A tryptophan on a helical stretch of the target sits in the middle of this binding site, with a short strand to one side and a second tryptophan further along. The target is a DUF4287 domain-containing protein from the Terrabacteria group, possibly just one domain of it, and the binder is a nanobody. The structures and all effects on binding are computed predictions, not measurements.

Target sequence: MAKSKAGSRSIKEETVKAKTGKGWDEWFSILDQWDVKEQGHTKTAAYLRSQYALSPWWSQAVTARYEWEHGLKQAESD

Starting nanobody: QVQLVESGGGLVQTGDSLRLSCAASGRTSNIIMMGWFRQAPGKERELVAAIASSDGKEYYADFAKGRFTISRDNAKNMLYLRMSSLKPEDTAVYYCAAKRISRRGGEVELHEYWGQGTQVTVSS

A model of the two together, with the target as the first chain:
């Protein structure tokens, strides 16, 4: 039996696909056509919610991941 | 990493109010979203409410609109859920959750953090 869900979980390709129906590469292809740099974070997250029915929880995650992967936000190194 | 500890659950009666708290500690920079989820017996975990770090926008599930309020105290690293007009169908374990983004060794990483949960039981 899995533990009581407390703790940390890395979000990998299989997880995003299970929760959203698409993997990272597919989401990035969609956002490449959207022009995230021009639209900005808020409009991008809203686009994902309205056009792809993503929950707020996942639309923020997909948007942020895209921005950090594509140099649109500076990331803190760990 | 990030530790999340919920408190404030308990047994209440229909119509009561209750405030849940979640204390966040550890590496709390670059949290992009925090929220409350709940899971009733035999059901899937579902989002109750969330707040985005980018613009502070609040999102509520349909069942929560007008009854529940999410809020965040950034100075104290606290997340709150005020629940009013509670109904037996609100009975569930309530979980605090956060998504954090970071870069490690050049790689962008996205992580979810979950608390242990706090039981809310609403009697007739």
């Amino acid at each position: 039996m899995a533990k009581s869900k407390a703790g940390s979980r890395s979000i990998k390709e299989e997880t995003v696909k299970a929760k959203t129906g698409k993997g990272w590469d597919e989401w990035f292809s969609i956002l490449d056509q959207w022009d995230v740099k021009e639209q900005g974070h808020t409009k991008t997250a809203a686009y994902l919610r309205s056009q792809y029915a993503l929950s707020p929880w996942w639309s923020q995650a997909v948007t942020a991941r895209y921005e950090w992967e594509h140099g649109l936000k500076q990331a803190e190194s760990d | 990493q990030v530790q999340l500890v919920e408190s404030g659950g308990g047994l209440v009666q229909t119509g009561d109010s209750l405030r849940l708290s979640c204390a966040a500690s550890g590496r709390t920079s670059n949290i992009i979203m925090m929220g409350w989820f709940r899971q009733a017996p035999g059901k899937e975990r579902e989002l109750v409410a969330a707040i985005a770090s980018s613009d502070g926008k609040e999102y509520y599930a349909d069942f929560a609109k007008g009854r529940f309020t999410i809020s965040r105290d950034n100075a104290k690293n606290m997340l709150y859920l005020r629940m009013s007009s509670l109904k037996p169908e609100d009975t569930a374990v309530y979980y605090c959750a956060a998504k954090r983004i970071s870069r490690r060794g050049g790689e962008v990483e996205l992580h979810e953090y979950w608390g242990q949960g706090t039981q809310v039981t609403v009697s007739s």

Numbering runs sequentially along each chain, with no antibody scheme. The central tryptophan is target W57, initially surrounded by binder M33, F37, A97 and K99. The nanobody's CDR3 covers target A61, A64, R65 and the second tryptophan, W68, then pairs backbone to backbone with target R9 and I11. Each round tries one substitution on the current lead.

Round 1 tries V108I in CDR3, and the change seems to do nothing for predicted binding. Valine rests against target R65, W68 and E69, and isoleucine touches the same residues. The extra carbon apparently fits but finds no new partner, so the starting design remains the lead.

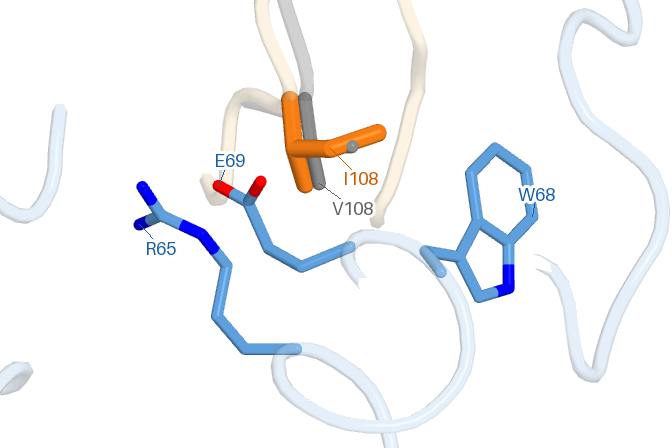
V108I beside target R65, W68 and E69, with the old side chain gray, the new one orange and target residues blue. In every panel, a dashed line is a polar contact in that particular model; the discussion ignores those that don't recur across predictions.

Round 2 is R27K in CDR1, under which interaction with the target is predicted to be unaffected. Arginine forms a salt bridge with target D78, while lysine keeps the charge but makes no lasting contact. A bridge to the very end of the target chain may be too exposed to be worth much. R27 stays.

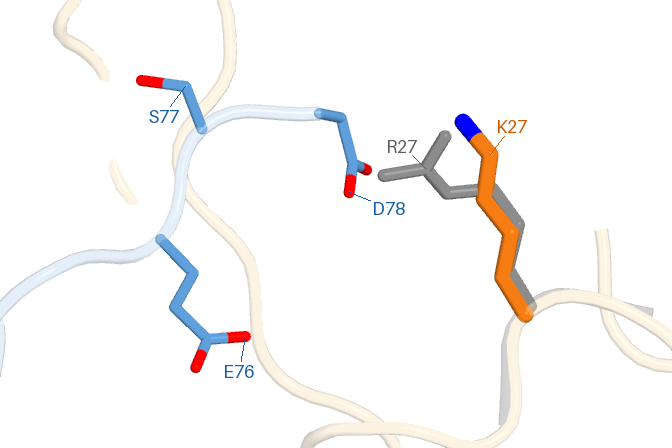
R27K with target E76, S77 and D78.

In round 3, the CDR3 variant K99R is predicted to be a stronger binder than the current lead. Lysine lies against target W57, W58 and A61. Arginine gives up A61 but reaches target I11 and hydrogen bonds to the backbone of W57. Nearby, binder A50 meets W57, while binder E112 loses its hydrogen bond to that residue. The broad, flat guanidinium group plausibly suits these aromatic surroundings better than lysine's tip. K99R is carried forward.

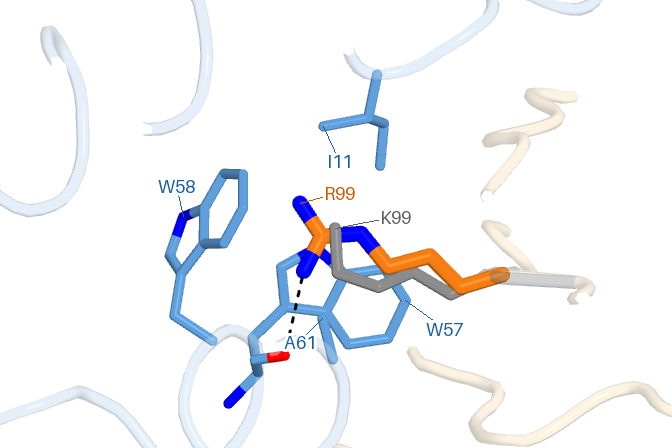
K99R among target I11, W57, W58 and A61.

Round 4 brings N30H in CDR1. Should it be adopted, the target is expected to be held equally tightly. Asparagine touches target W68, and histidine does too while also reaching target E76. The added contact brings no evident benefit, so N30 stays.

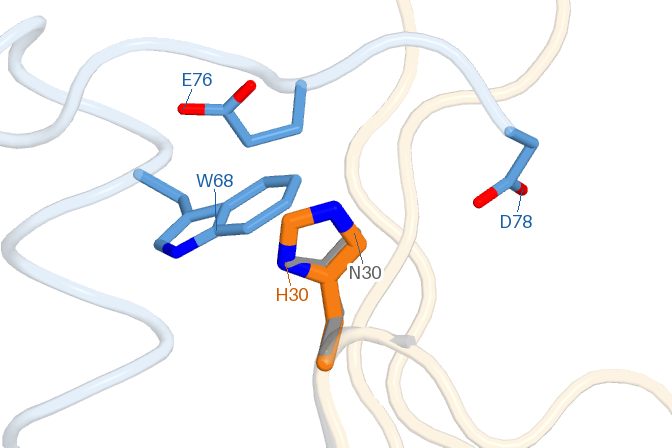
N30H near target W68, E76 and D78.

Round 5 tests R99F, a change that seems to help in the prediction. Phenylalanine cannot make arginine's hydrogen bond, but it keeps target I11, W57 and W58 and recovers A61. All of these neighbours are largely nonpolar, so a likely reading is that a greasy ring fills the pocket without the cost of burying a charge. Hydrogen bonds elsewhere are both gained and lost. The F99 design becomes the current lead.

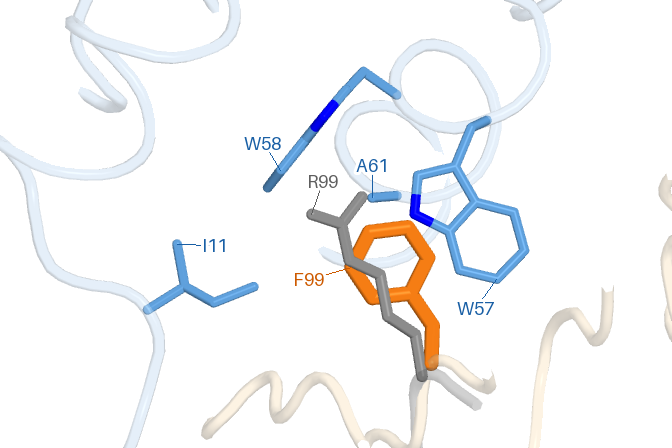
R99F among target I11, W57, W58 and A61.

Round 6 is I101D in CDR3, under which predicted interaction with the target is strongly disfavoured. Isoleucine sits against target A64, R65 and W68. Aspartate makes backbone-mediated hydrogen bonds with R65 and W68 but leaves A64, and the nanobody shifts on the target. Binder R103 also loses its hydrogen bond to the W68 backbone. The new polar contacts probably cannot repay putting a carboxylate on a hydrophobic patch. I101 is kept.

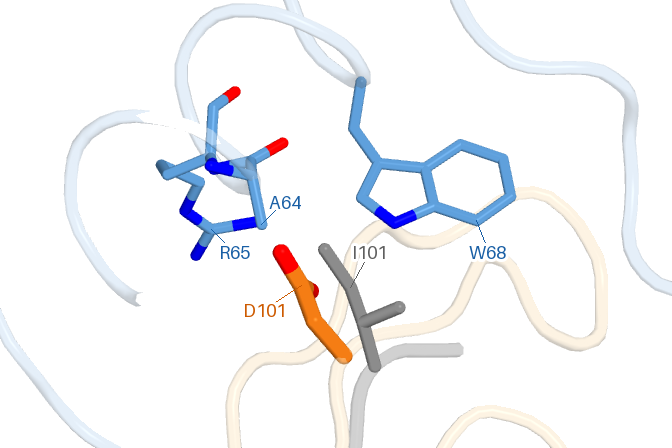
I101D against target A64, R65 and W68.

In round 7, the CDR3 variant L110G is modelled as a much weaker binder than the current lead. Leucine does two jobs: its backbone hydrogen bonds to that of target I11, and its side chain nestles among target I11, W24 and A61. Glycine keeps only the backbone bond, and binder F99 slips away from target W58. That points to the side chain as an anchor between strand and helices, though glycine's flexibility may also cost something. L110 stays.

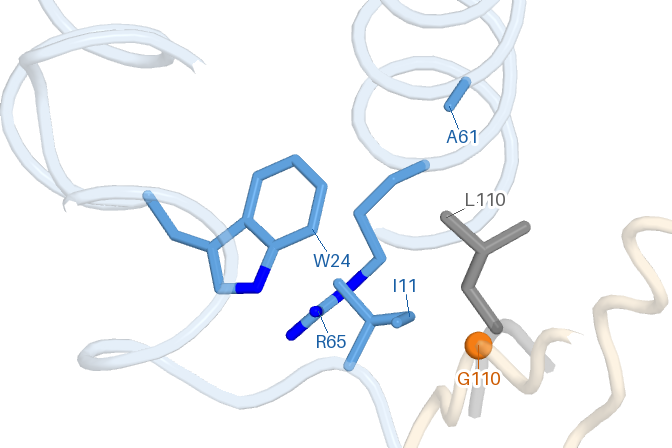
L110G with target I11, W24, A61 and R65.

Round 8 tries V108Y. Should it be adopted, the target is expected to be held more weakly. Tyrosine still touches target W68 and E69, but valine's packing against R65 gives way to a backbone hydrogen bond. Binder F99 loses target I11, and binder R103 loses its bond to W68. Since isoleucine is tolerated here, the ring is probably bulky enough to disturb the loop, despite a new salt bridge from binder E109 to target K12. V108 stays.

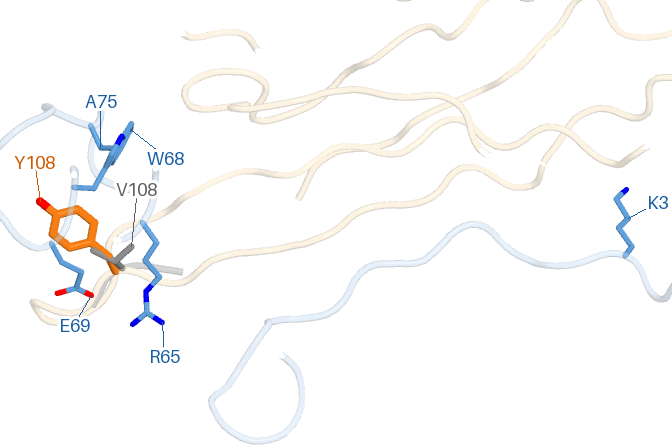
V108Y with target R65, W68, E69 and A75.

Round 9 tests R27H, which seems to make no difference to predicted binding. In the current lead the arginine only grazes target D78, and histidine has no persistent partner. Together with the lysine result, this suggests that position 27 contributes little. The lead is unchanged.

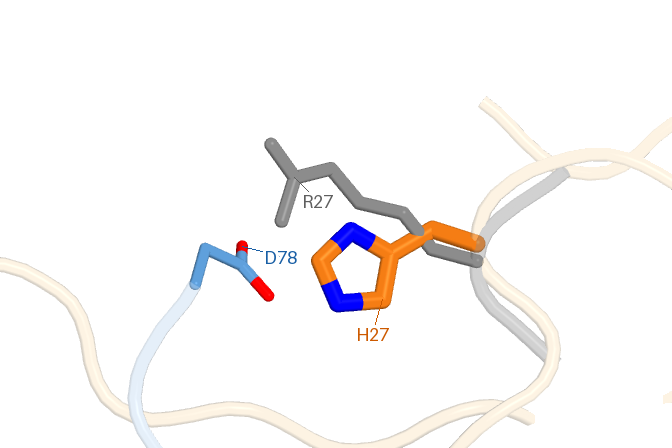
R27H near target D78.

Round 10 is F99P, under which the modelled interaction is heavily disfavoured. Phenylalanine spans target I11, W57, W58 and A61, whereas proline touches only W57. Further off, binder S54 and D55 in CDR2 lose their hydrogen bonds to target H41 and T42. Proline presumably leaves the pocket mostly empty and may also strain the base of CDR3. F99 is retained.

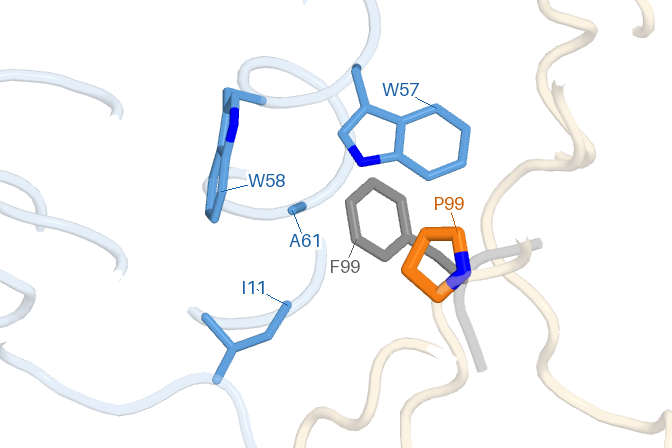
F99P among target I11, W57, W58 and A61.

In round 11, the CDR3 variant S102M is predicted to bind about as well as the current lead. Serine brushes target W68 and D78, and methionine brushes only W68. Binder F99 loses touch with target I11, without apparent cost. The longer side chain seems to have no pocket to fill, and S102 stays.

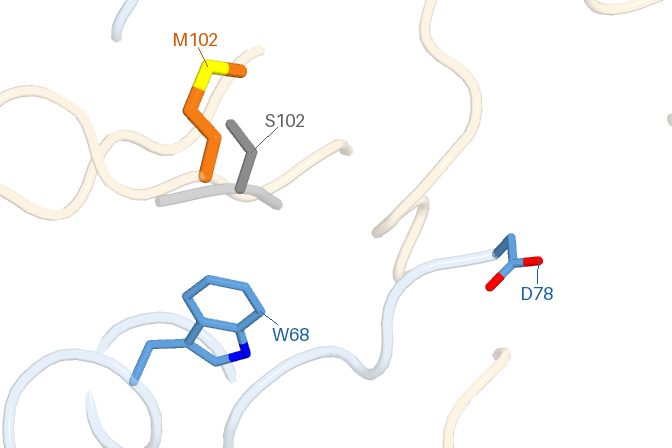
S102M near target W68 and D78.

Round 12 brings M33I in CDR1. Should it be adopted, the target is expected to be held more tightly. Both side chains touch target W57 and Q60, so the direct contacts don't explain the gain. Around them, binder I32 picks up Q60 and binder E112 regains its backbone pairing with target R9, while a few other contacts drop out. Perhaps the stiffer, branched isoleucine seats the nanobody better against W57. M33I joins F99 in the current lead.

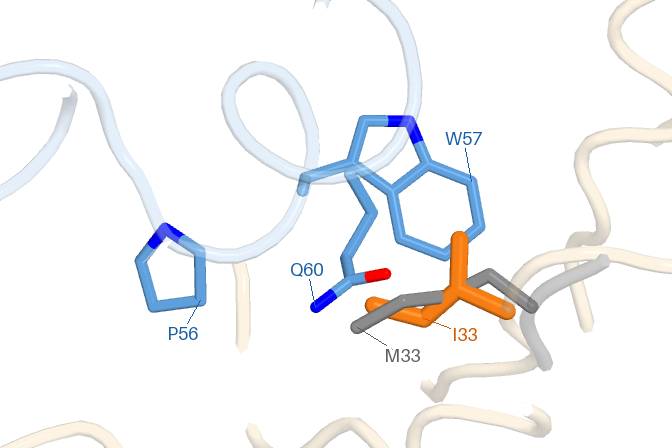
M33I beside target P56, W57 and Q60.

Round 13 tries I101F, and the change seems to hurt predicted binding badly. Phenylalanine touches target A64, R65 and W68, just as isoleucine does. The losses are elsewhere: binder I32 leaves target Q60, binder F99 leaves target I11, and binder L110 leaves target A61. The ring may be too big for this spot, propping its neighbours off the surface. I101 stays.

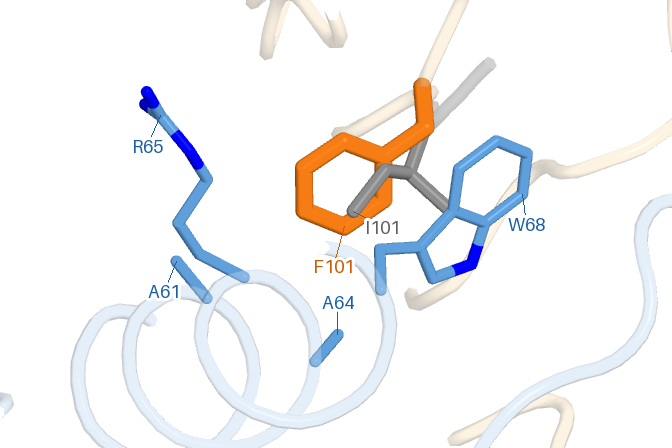
I101F against target A61, A64, R65 and W68.

Round 14 is I101Y, under which interaction is predicted to be strongly disfavoured. Tyrosine keeps target W68 but trades A64 and R65 for A75. Binder N30 and R103 lose their contacts with W68, and binder V108 loses R65. With aspartate and both aromatics faring poorly, the site appears to need a side chain that is both nonpolar and compact. I101 is again kept.

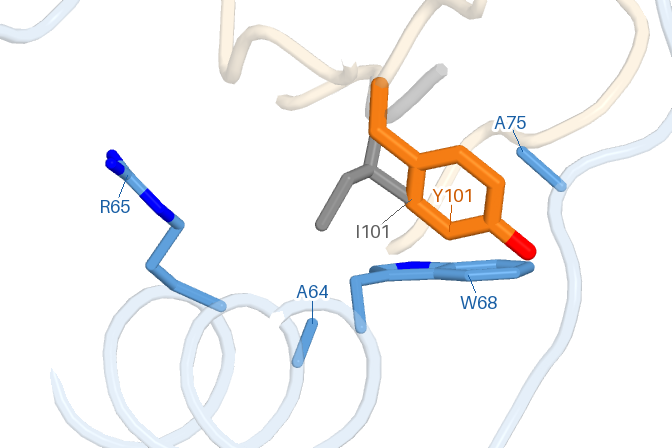
I101Y with target A64, R65, W68 and A75.

Round 15 revisits V108I, now alongside I33 and F99, and the variant is computed to be an equivalent binder to the current lead. As before, either side chain lies against target R65, W68 and E69. The tolerance holds in both backgrounds, and V108 stays.

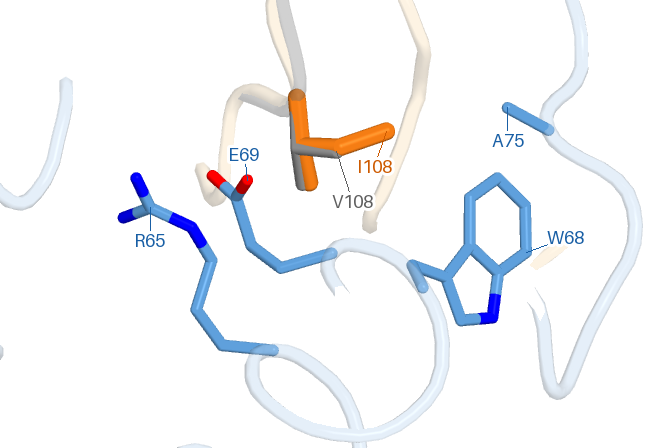
V108I with target R65, W68, E69 and A75.

Round 16 tests F99Y. Should it be adopted, the target is expected to be held far more weakly. Tyrosine keeps target I11, W57 and A61 and adds a hydrogen bond to W57, but loses W58. Binder E112 loses its own hydrogen bond to W57, and binder I32 leaves target Q60. Arginine shows that polar groups can be accommodated here, so the likelier problem is a hydroxyl fixed on a rigid ring, with no way to bend aside. F99 stays.

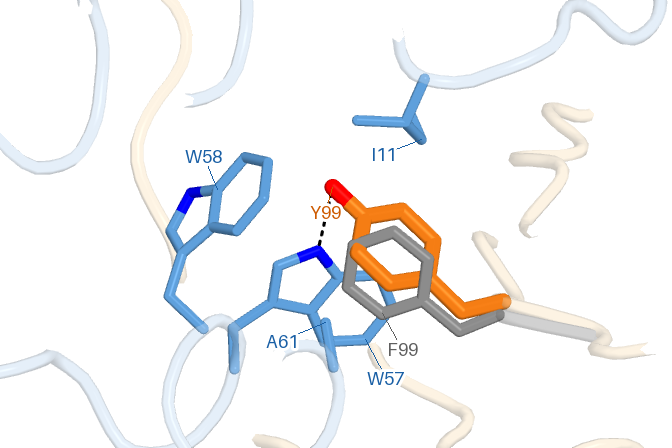
F99Y among target I11, W57, W58 and A61.

The best design overall carries M33I and K99F, the latter reached by way of arginine. It is predicted to bind far better than the start, and its interface is modelled with confidence.

Final nanobody: QVQLVESGGGLVQTGDSLRLSCAASGRTSNIIIMGWFRQAPGKERELVAAIASSDGKEYYADFAKGRFTISRDNAKNMLYLRMSSLKPEDTAVYYCAAFRISRRGGEVELHEYWGQGTQVTVSS

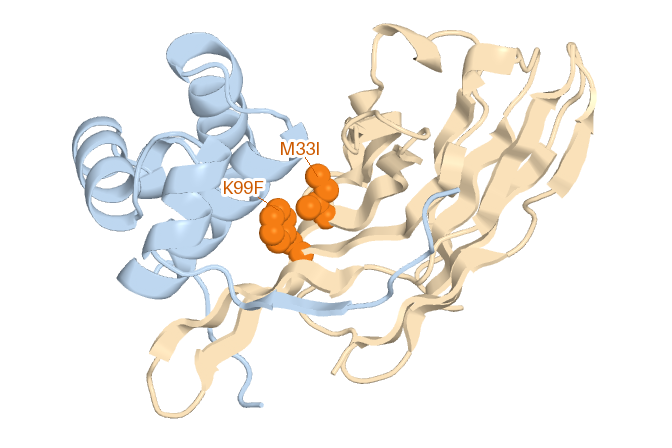
The final complex, with the target pale blue, the binder pale orange and the side chains that differ from the start as orange spheres.

What the predictions favour against this target is closely fitted hydrophobic packing at binder positions 99, 101 and 110, supported by 33. Position 99 does best with phenylalanine among target I11, W57, W58 and A61. Position 101 wants isoleucine against target A64, R65 and W68, and 110 wants its leucine reaching target I11, W24 and A61. Isoleucine is preferred to methionine at 33, beside target W57 and Q60, while 108 takes valine or isoleucine. The backbone pairing with target G7, R9 and I11 is present at both start and finish, though it is never tested on its own.

The predictions argue against aspartate or aromatics at 101, tyrosine at 99 or 108, proline at 99 and glycine at 110. The substitutions tried at 27, 30 and 102, near the target's C-terminal tail, make little difference. An added hydrogen bond is no guarantee of a predicted gain here, especially when it costs nonpolar packing.